The target is the sn-glycerol-3-phosphate transporter from Variovorax.

Target sequence: MKNIHKQARAAVLVSSLFCGALLASGASAQESASPLVPTEAAWEVTIAPYVYHFSSDPAHKTAYLIGLERQRADNWIIGGAYFSNSFGQDSGTAYVGYIWNNLFGVPALYGKVVAGIMYGYVYPYEDKVPFNHNGWSPIVVPALGWRFTPKDAVQVSLLGTAGLMFSYNRRF

Starting binder: NEDEKKKKKELKIILIWLEIILAFLALAAYQAAQNGDPETLERAIKAYKKVLEEYKEYQEEYNQ

Predicted starting complex, target first:
Amino acid sequence: MKNIHKQARAAVLVSSLFCGALLASGASAQESASPLVPTEAAWEVTIAPYVYHFSSDPAHKTAYLIGLERQRADNWIIGGAYFSNSFGQDSGTAYVGYIWNNLFGVPALYGKVVAGIMYGYVYPYEDKVPFNHNGWSPIVVPALGWRFTPKDAVQVSLLGTAGLMFSYNRRF
Amino acid sequence: NEDEKKKKKELKIILIWLEIILAFLALAAYQAAQNGDPETLERAIKAYKKVLEEYKEYQEEYNQ
């Protein structure tokens, strides 16, 4: 039997392990003078042209996402995104989250975890995401990113058990 | 046996995510070595070793 709760559990386990690894490494929020570590609030645009899927599905279509995120100086974030899901359905999400900069003492490396809600997995693909109720589903998405300039980064986000989202992120 | 298949899929996803973390730490070490930054190099290698230990534990569980 396919159990959507077990898929949600895997996403929670991976997010918990990611957060635990950050704490065990002593990587939380070390101060850095590097220009790659943000010190002020900003907006950030996310453009994700590609999702790598862990499992193939004949119904898969190209997924892409465009998002906008407000990042506060204290590293709390709120954001939202439009995306075409992996089955070609128009989807949206709204979320809050947190960013850990200077991971492992590396100024270019950051972690991000967001949590919120999404809409867009409707008939006949309701069972492709956990806890889906009439197209609405909770999300918890851990991500790892690399800032190659003060305003530009690449980011990989773990989409539960579905796959990996690769994005370009730009602060302004 | 469906439960065992799902557990193996979850472990595989964890292993993939840890491999991504290891790749970023290797990049950090490479760039620190290129930049002559021994402090960052040491931190990146130390972090790499810690994450690798976790990776090996999950890999052992996955191979059971």

All structures and binding outcomes here are computed, and none has been measured.

## Step 1: I20L/F24M/L27I

The predicted effect of I20L/F24M/L27I is impaired binding. In the starting design, all three positions lie on helix 1: I20 meets target L164, F24 sits against target L109, L144 and W146, and L27 also touches W146. The variant has no reliable bound model. All three replacements are hydrophobic, so shape probably matters here, although their effects cannot be separated. The starting design remains the current lead.

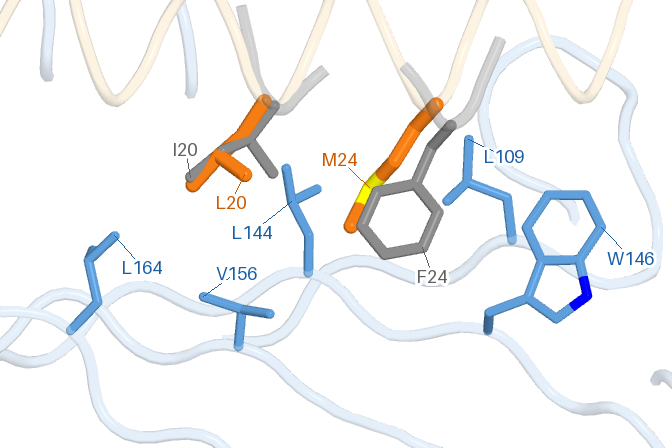
F24M and I20L, with old side chains in gray, new ones in orange, and target L109, L144, W146, V156 and L164 in blue. Throughout, dashed lines are the polar contacts of just the one model drawn; the text counts only contacts that most of the models share.

## Step 2: K6Y/I20V/A28L

Following K6Y/I20V/A28L, predicted affinity falls sharply relative to the current lead. Replacing binder K6 removes a positive charge close to the target's own K6, which should ease repulsion. However, valine shortens the side chain facing target L164, and leucine adds bulk where A28 rests on target V106 and W146. No convincing complex emerges to show which change matters, and the set is dropped.

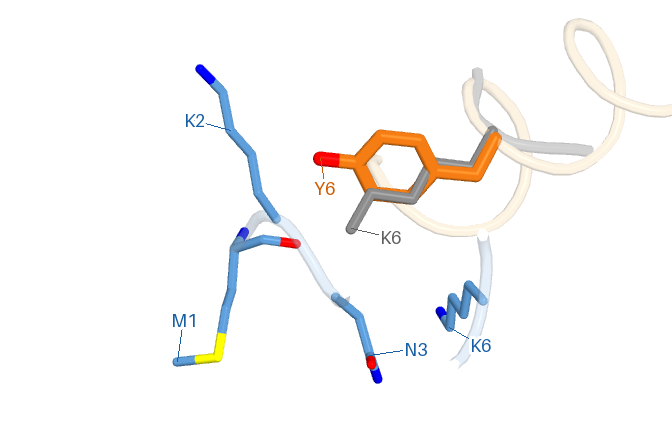
K6Y in superposed models, beside target M1, K2, N3 and K6.

## Step 3: I14Y/W17N/A28Y

Applied to this binder, I14Y/W17N/A28Y is predicted to be highly detrimental. Binder I14 only grazes target V14 and L17, but W17 spreads over a hydrophobic surface that includes target F18, P142, L144, V156 and L158. Small, polar asparagine is unlikely to replace that packing, and tyrosine may crowd position 28. Either could explain why the variant cannot be placed with confidence. The lead is unchanged.

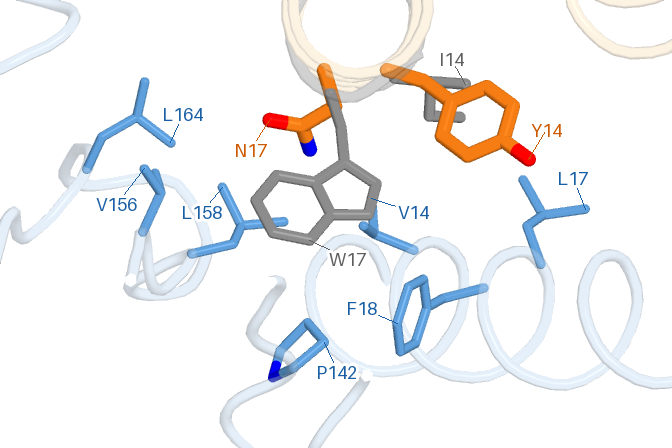
W17N and I14Y in superposed models, with target V14, L17, F18, P142, V156, L158 and L164.

## Step 4: A28F

Variant A28F is predicted to be strongly affinity-lowering. The binder's alanine methyl fits against target V106 and W146, whereas phenylalanine leaves the binding mode unresolved. This mutation isolates position 28 and suggests that the helix lies too close to the target there to admit a ring. Alanine is retained.

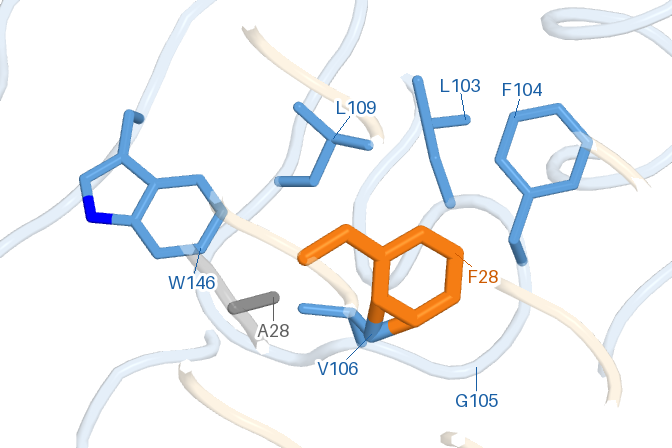
A28F near target F104, V106, L109 and W146.

## Step 5: R43Y

With R43Y present, the binder's hold on the target is expected to loosen. R43, on helix 2, lies against target G105 and hydrogen-bonds to its backbone. The tyrosine variant has no dependable pose, perhaps because a rigid ring cannot present its polar group to this loop at the same position. The mutation is not kept.

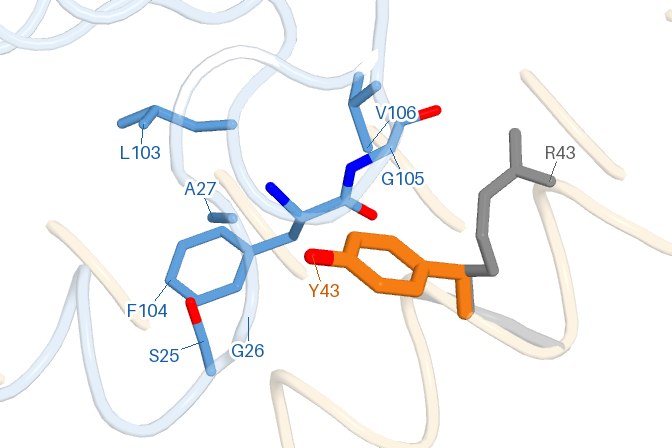
R43Y in superposed models, near target L103, F104, G105 and V106.

## Step 6: A47Q

In the prediction, A47Q makes little difference to binding. Alanine on binder helix 2 contacts target F104, and so does glutamine, plausibly through its methylene groups. The longer side chain is accommodated but finds no additional partner, and the current lead keeps alanine.

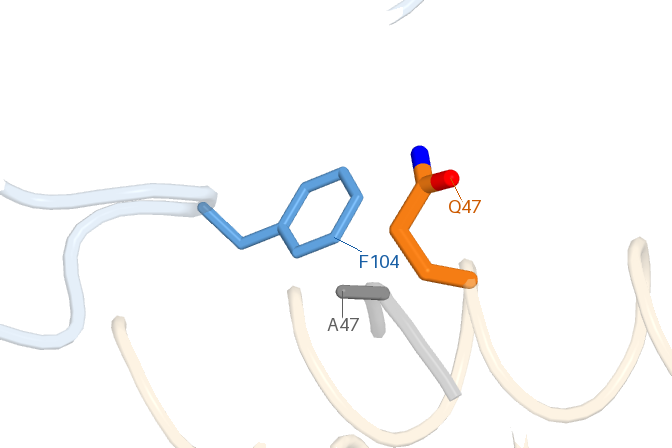
A47Q beside target F104.

## Step 7: E2L/L27E/A28E

Computed affinity decreases greatly after E2L/L27E/A28E. Binder E2 has no persistent contact, whereas L27 touches target W146 and A28 touches both W146 and V106. Two glutamates on this nonpolar patch would have to shed water without a countercharge, a likely reason that no credible complex is obtained. None of the three mutations is carried forward.

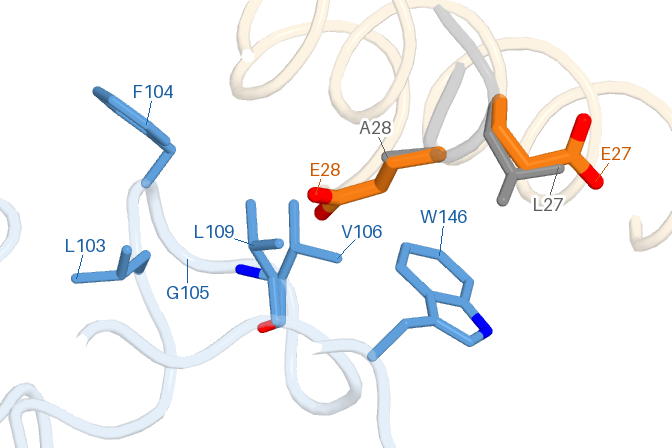
A28E and L27E in superposed models, with target F104, V106, L109 and W146.

## Step 8: I13T

I13T is predicted to be detrimental to binding. On binder helix 1, I13 nestles among target F54, L158 and T161, but the threonine variant's placement is uncertain. Threonine preserves the branch at the beta carbon while being smaller and more polar, and this step alone cannot distinguish those two effects. Isoleucine stays in the lead.

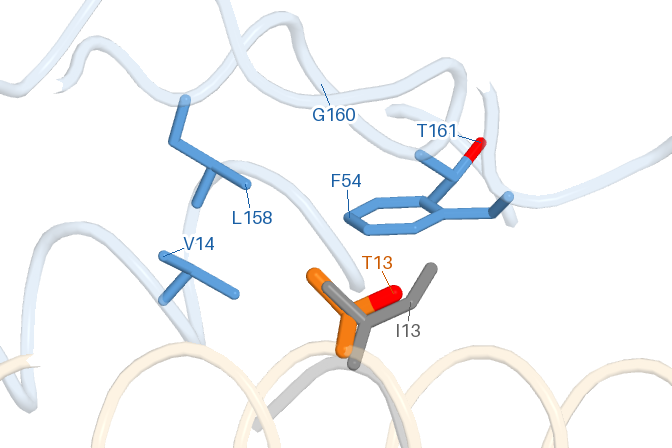
I13T among target V14, F54, L158, G160 and T161.

## Step 9: D3E

Variant D3E is modelled as affinity-preserving. Near the start of binder helix 1, D3 forms a salt bridge with target K6, while the longer glutamate has no lasting partner. The bridge therefore seems to contribute little, as is common for ion pairs exposed to water. The current lead is unchanged.

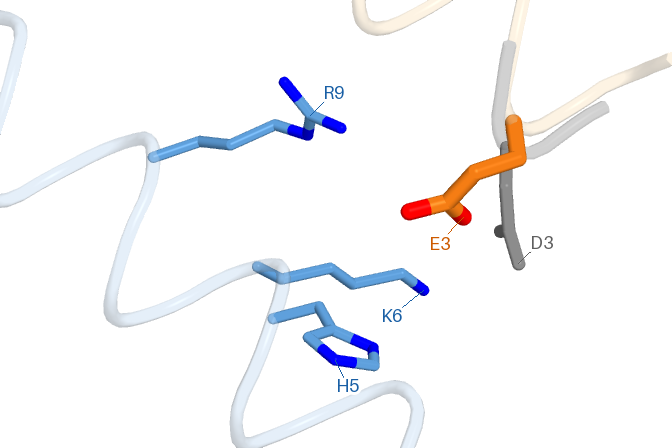
D3E with target H5, K6 and R9.

## Step 10: K7Y

Provided K7Y is present, the binder's hold is predicted to tighten. The lysine on helix 1 makes no consistent contact, but tyrosine lies against target H5. The pose also moves, bringing binder E10 against target R9 and binder I21 against target F104. The gain may thus reflect both the new ring contact and better seating along the helix. K7Y becomes the current lead.

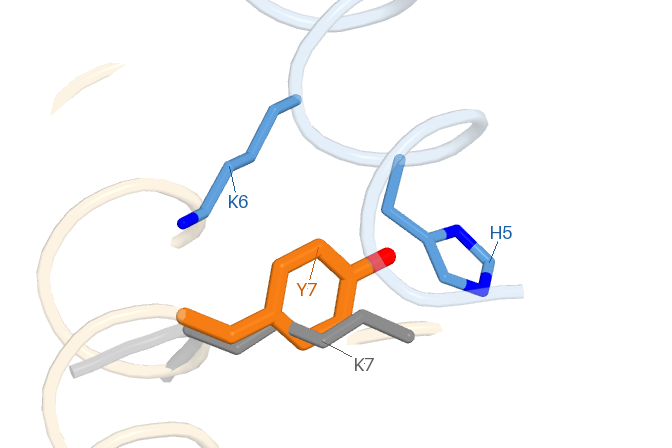
K7Y in superposed models, beside target H5 and K6.

## Step 11: Y58L

For Y58L, the prediction is impaired binding relative to the K7Y lead. Y58, on binder helix 2, has no stable target contact in that lead, whereas leucine reaches target L13. The binder shifts, with its I14 gaining target A10 and its E10 losing target R9. The new contacts apparently do not compensate for the rearrangement, though the cause is unclear. Tyrosine is retained.

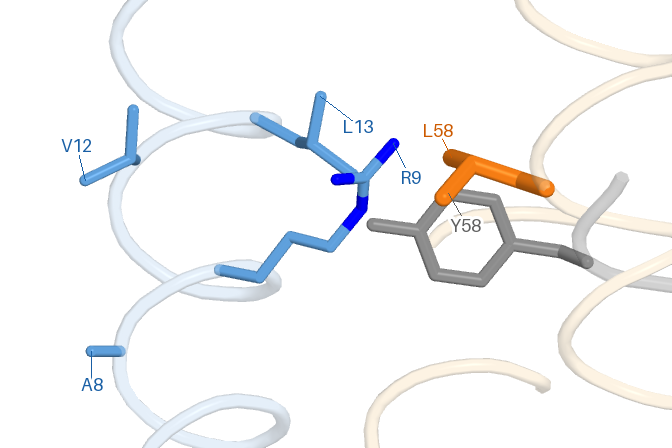
Y58L with target A8, R9, V12 and L13.

## Step 12: Y7S

Relative to the current lead, modelled affinity drops steeply with Y7S. Serine loses the tyrosine's contact with target H5, the pose changes, and binder I21 parts from target F104. Two gains of step 10 are thus undone, supporting the inference that a large ring at position 7 helps seat the whole helix. Y7 stays.

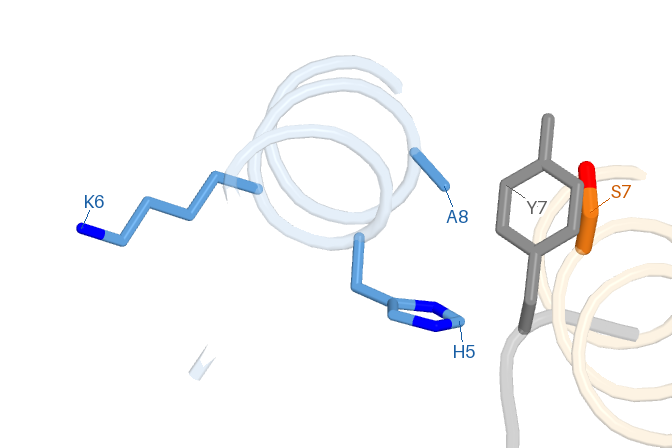
Y7S beside target H5, K6 and A8.

## Step 13: L25D

Applied to the current lead, L25D is predicted to be severely detrimental. Binder L25 provides a nonpolar surface for target F104, and no well-defined complex is found with aspartate. A short, charged side chain is a poor partner for a phenyl ring and also tends to weaken the middle of a helix. Both effects may contribute, and leucine is kept.

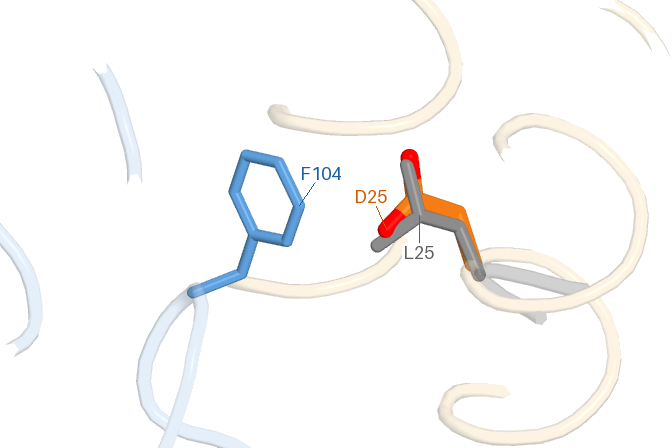
L25D in superposed models, next to target F104.

## Step 14: D3E/A29I/R43N

Variant D3E/A29I/R43N is predicted to be strongly affinity-enhancing. Binder D3 has no regular partner in the current lead, and E3 only brushes target R9. Position 29 makes no sustained target contact as either alanine or isoleucine. N43 preserves arginine's packing and backbone hydrogen bond with target G105.

These small differences do not explain so large a gain. Asparagine may make the same bond with less loss of flexibility, or isoleucine may stabilize the binder's fold, but neither is tested alone. All three mutations join K7Y in the current lead.

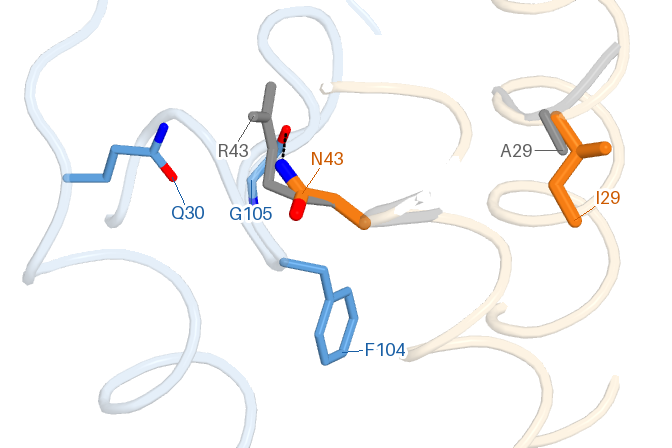
R43N and A29I in superposed models, with target Q30, F104 and G105.

## Step 15: I13F/A47F/E54I

With I13F/A47F/E54I, the binder's grip is expected to loosen greatly. In the lead, I13 contacts target F54 and T161, A47 contacts target F104, and E54 lies at the edge of contact with target L22. The variant lacks a trustworthy pose. Added rings may overfill the first two sites, although no single mutation can be blamed. The set is discarded.

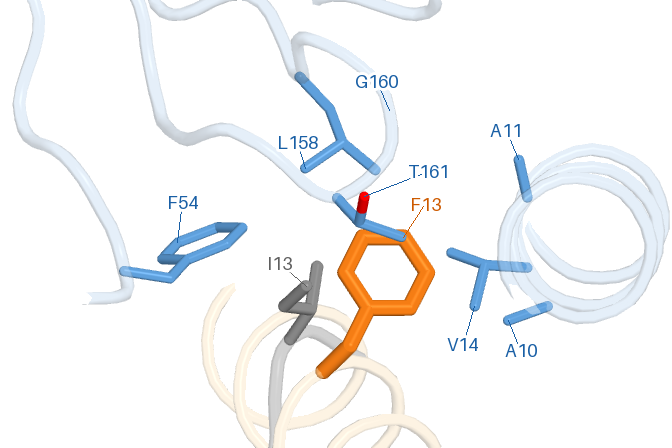
I13F near target V14, F54, L158 and T161.

## Step 16: A47V

The computed result of A47V is weaker binding. Valine still meets target F104, as alanine does, but the binder moves. Since the larger glutamine is tolerated on the earlier lead in step 6, size alone is an unlikely explanation. Branching close to the backbone may instead disturb the packing of helix 2. The lead retains A47.

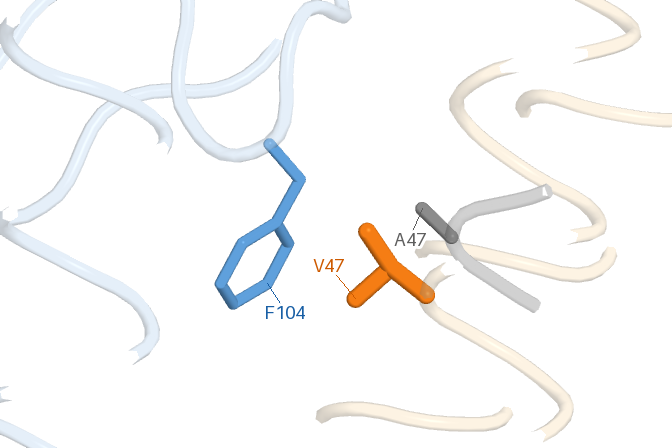
A47V beside target F104.

## Step 17: L25H/L27Y/Q31F

Predicted affinity decreases markedly following L25H/L27Y/Q31F. Binder L25 rests on target F104 and L27 on target W146, which binder Q31 only skims. With rings at all three positions, the complex cannot be modelled reliably. The polarity of histidine or the combined bulk may outweigh any chance of stacking on the target's aromatic residues. The lead is unchanged.

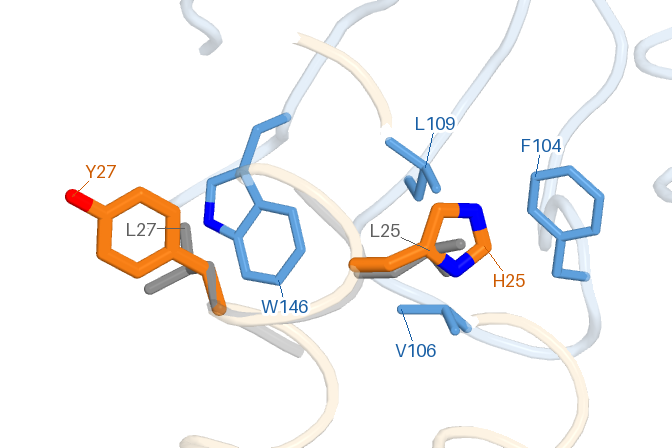
L25H and L27Y in superposed models, with target F104, V106, L109 and W146.

## Step 18: I13V

In this binder, I13V is predicted to be beneficial. Valine keeps isoleucine's contacts with target F54 and T161 and adds target S15 and L158. Nearby, binder Y7, K9 and E10 gain contacts with target R9, T161 and L13, respectively, suggesting that the shorter side chain lets helix 1 settle closer. Valine and threonine are similar in shape, so the loss in step 8 probably reflects polarity, although the backgrounds differ. I13V enters the current lead.

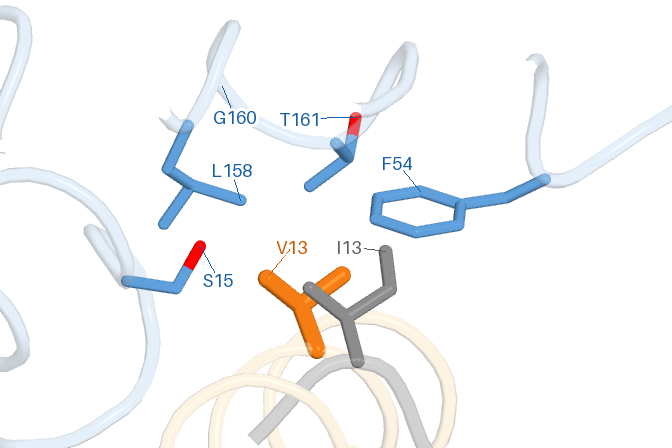
I13V among target S15, F54, L158, G160 and T161.

## Step 19: E61Q

Once E61Q is introduced, the modelled hold on the target loosens. E61, near the end of binder helix 2, lies against target I4. Glutamine does not maintain this contact, and binder Y7 and E10 both lose target V12. No salt bridge is lost, so the contacts do not reveal why removing the charge matters. Glutamate is retained.

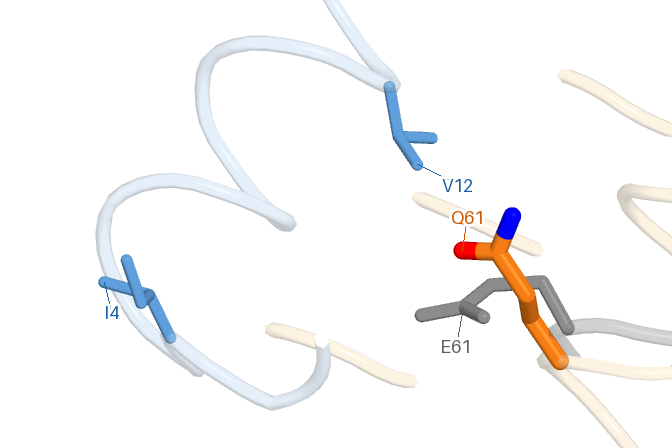
E61Q with target I4 and V12.

## Resulting design

The best design overall is the lead from step 18, D3E/K7Y/I13V/A29I/R43N. It is predicted to bind far better than the starting design, with a confidently modelled interface.

Final binder: NEEEKKYKKELKVILIWLEIILAFLALAIYQAAQNGDPETLENAIKAYKKVLEEYKEYQEEYNQ

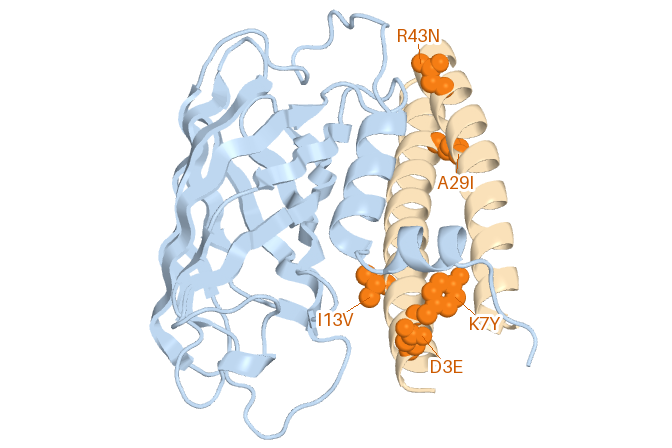
The whole final complex, with the target in pale blue, the binder in pale orange and side chains that differ from the start as orange spheres.

## What the predictions favor

The predictions favor a continuous hydrophobic face on binder helix 1. At its center, W17 covers target C19, L23, P142, A143, L144 and L158 in the final model and hydrogen-bonds to the C19 backbone. Binder I20 meets target L164, while binder F24 and L27 share target W146. These four positions are mutated only in combinations, so their individual importance is inferred from contacts. Single mutations give more direct support for a compact nonpolar valine at position 13, leucine at 25 against target F104, and small alanine at 28 against target V106 and W146.

Around this core, the models favor tyrosine at binder position 7, which finally lies against target R9 and V12. On helix 2, they support a hydrogen-bonding side chain at 43 for the target G105 backbone, with asparagine in the best design. They also prefer alanine at 47, with glutamine tolerated, and retain tyrosine at 58 and glutamate at 61.

The changes to avoid are charged or polar substitutions in the hydrophobic face, notably at binder positions 13 and 25, along with bulk at 28, tyrosine at 43 and beta branching at 47. Predicted binding to this target appears to depend more on close nonpolar fit than on larger hydrophobic side chains.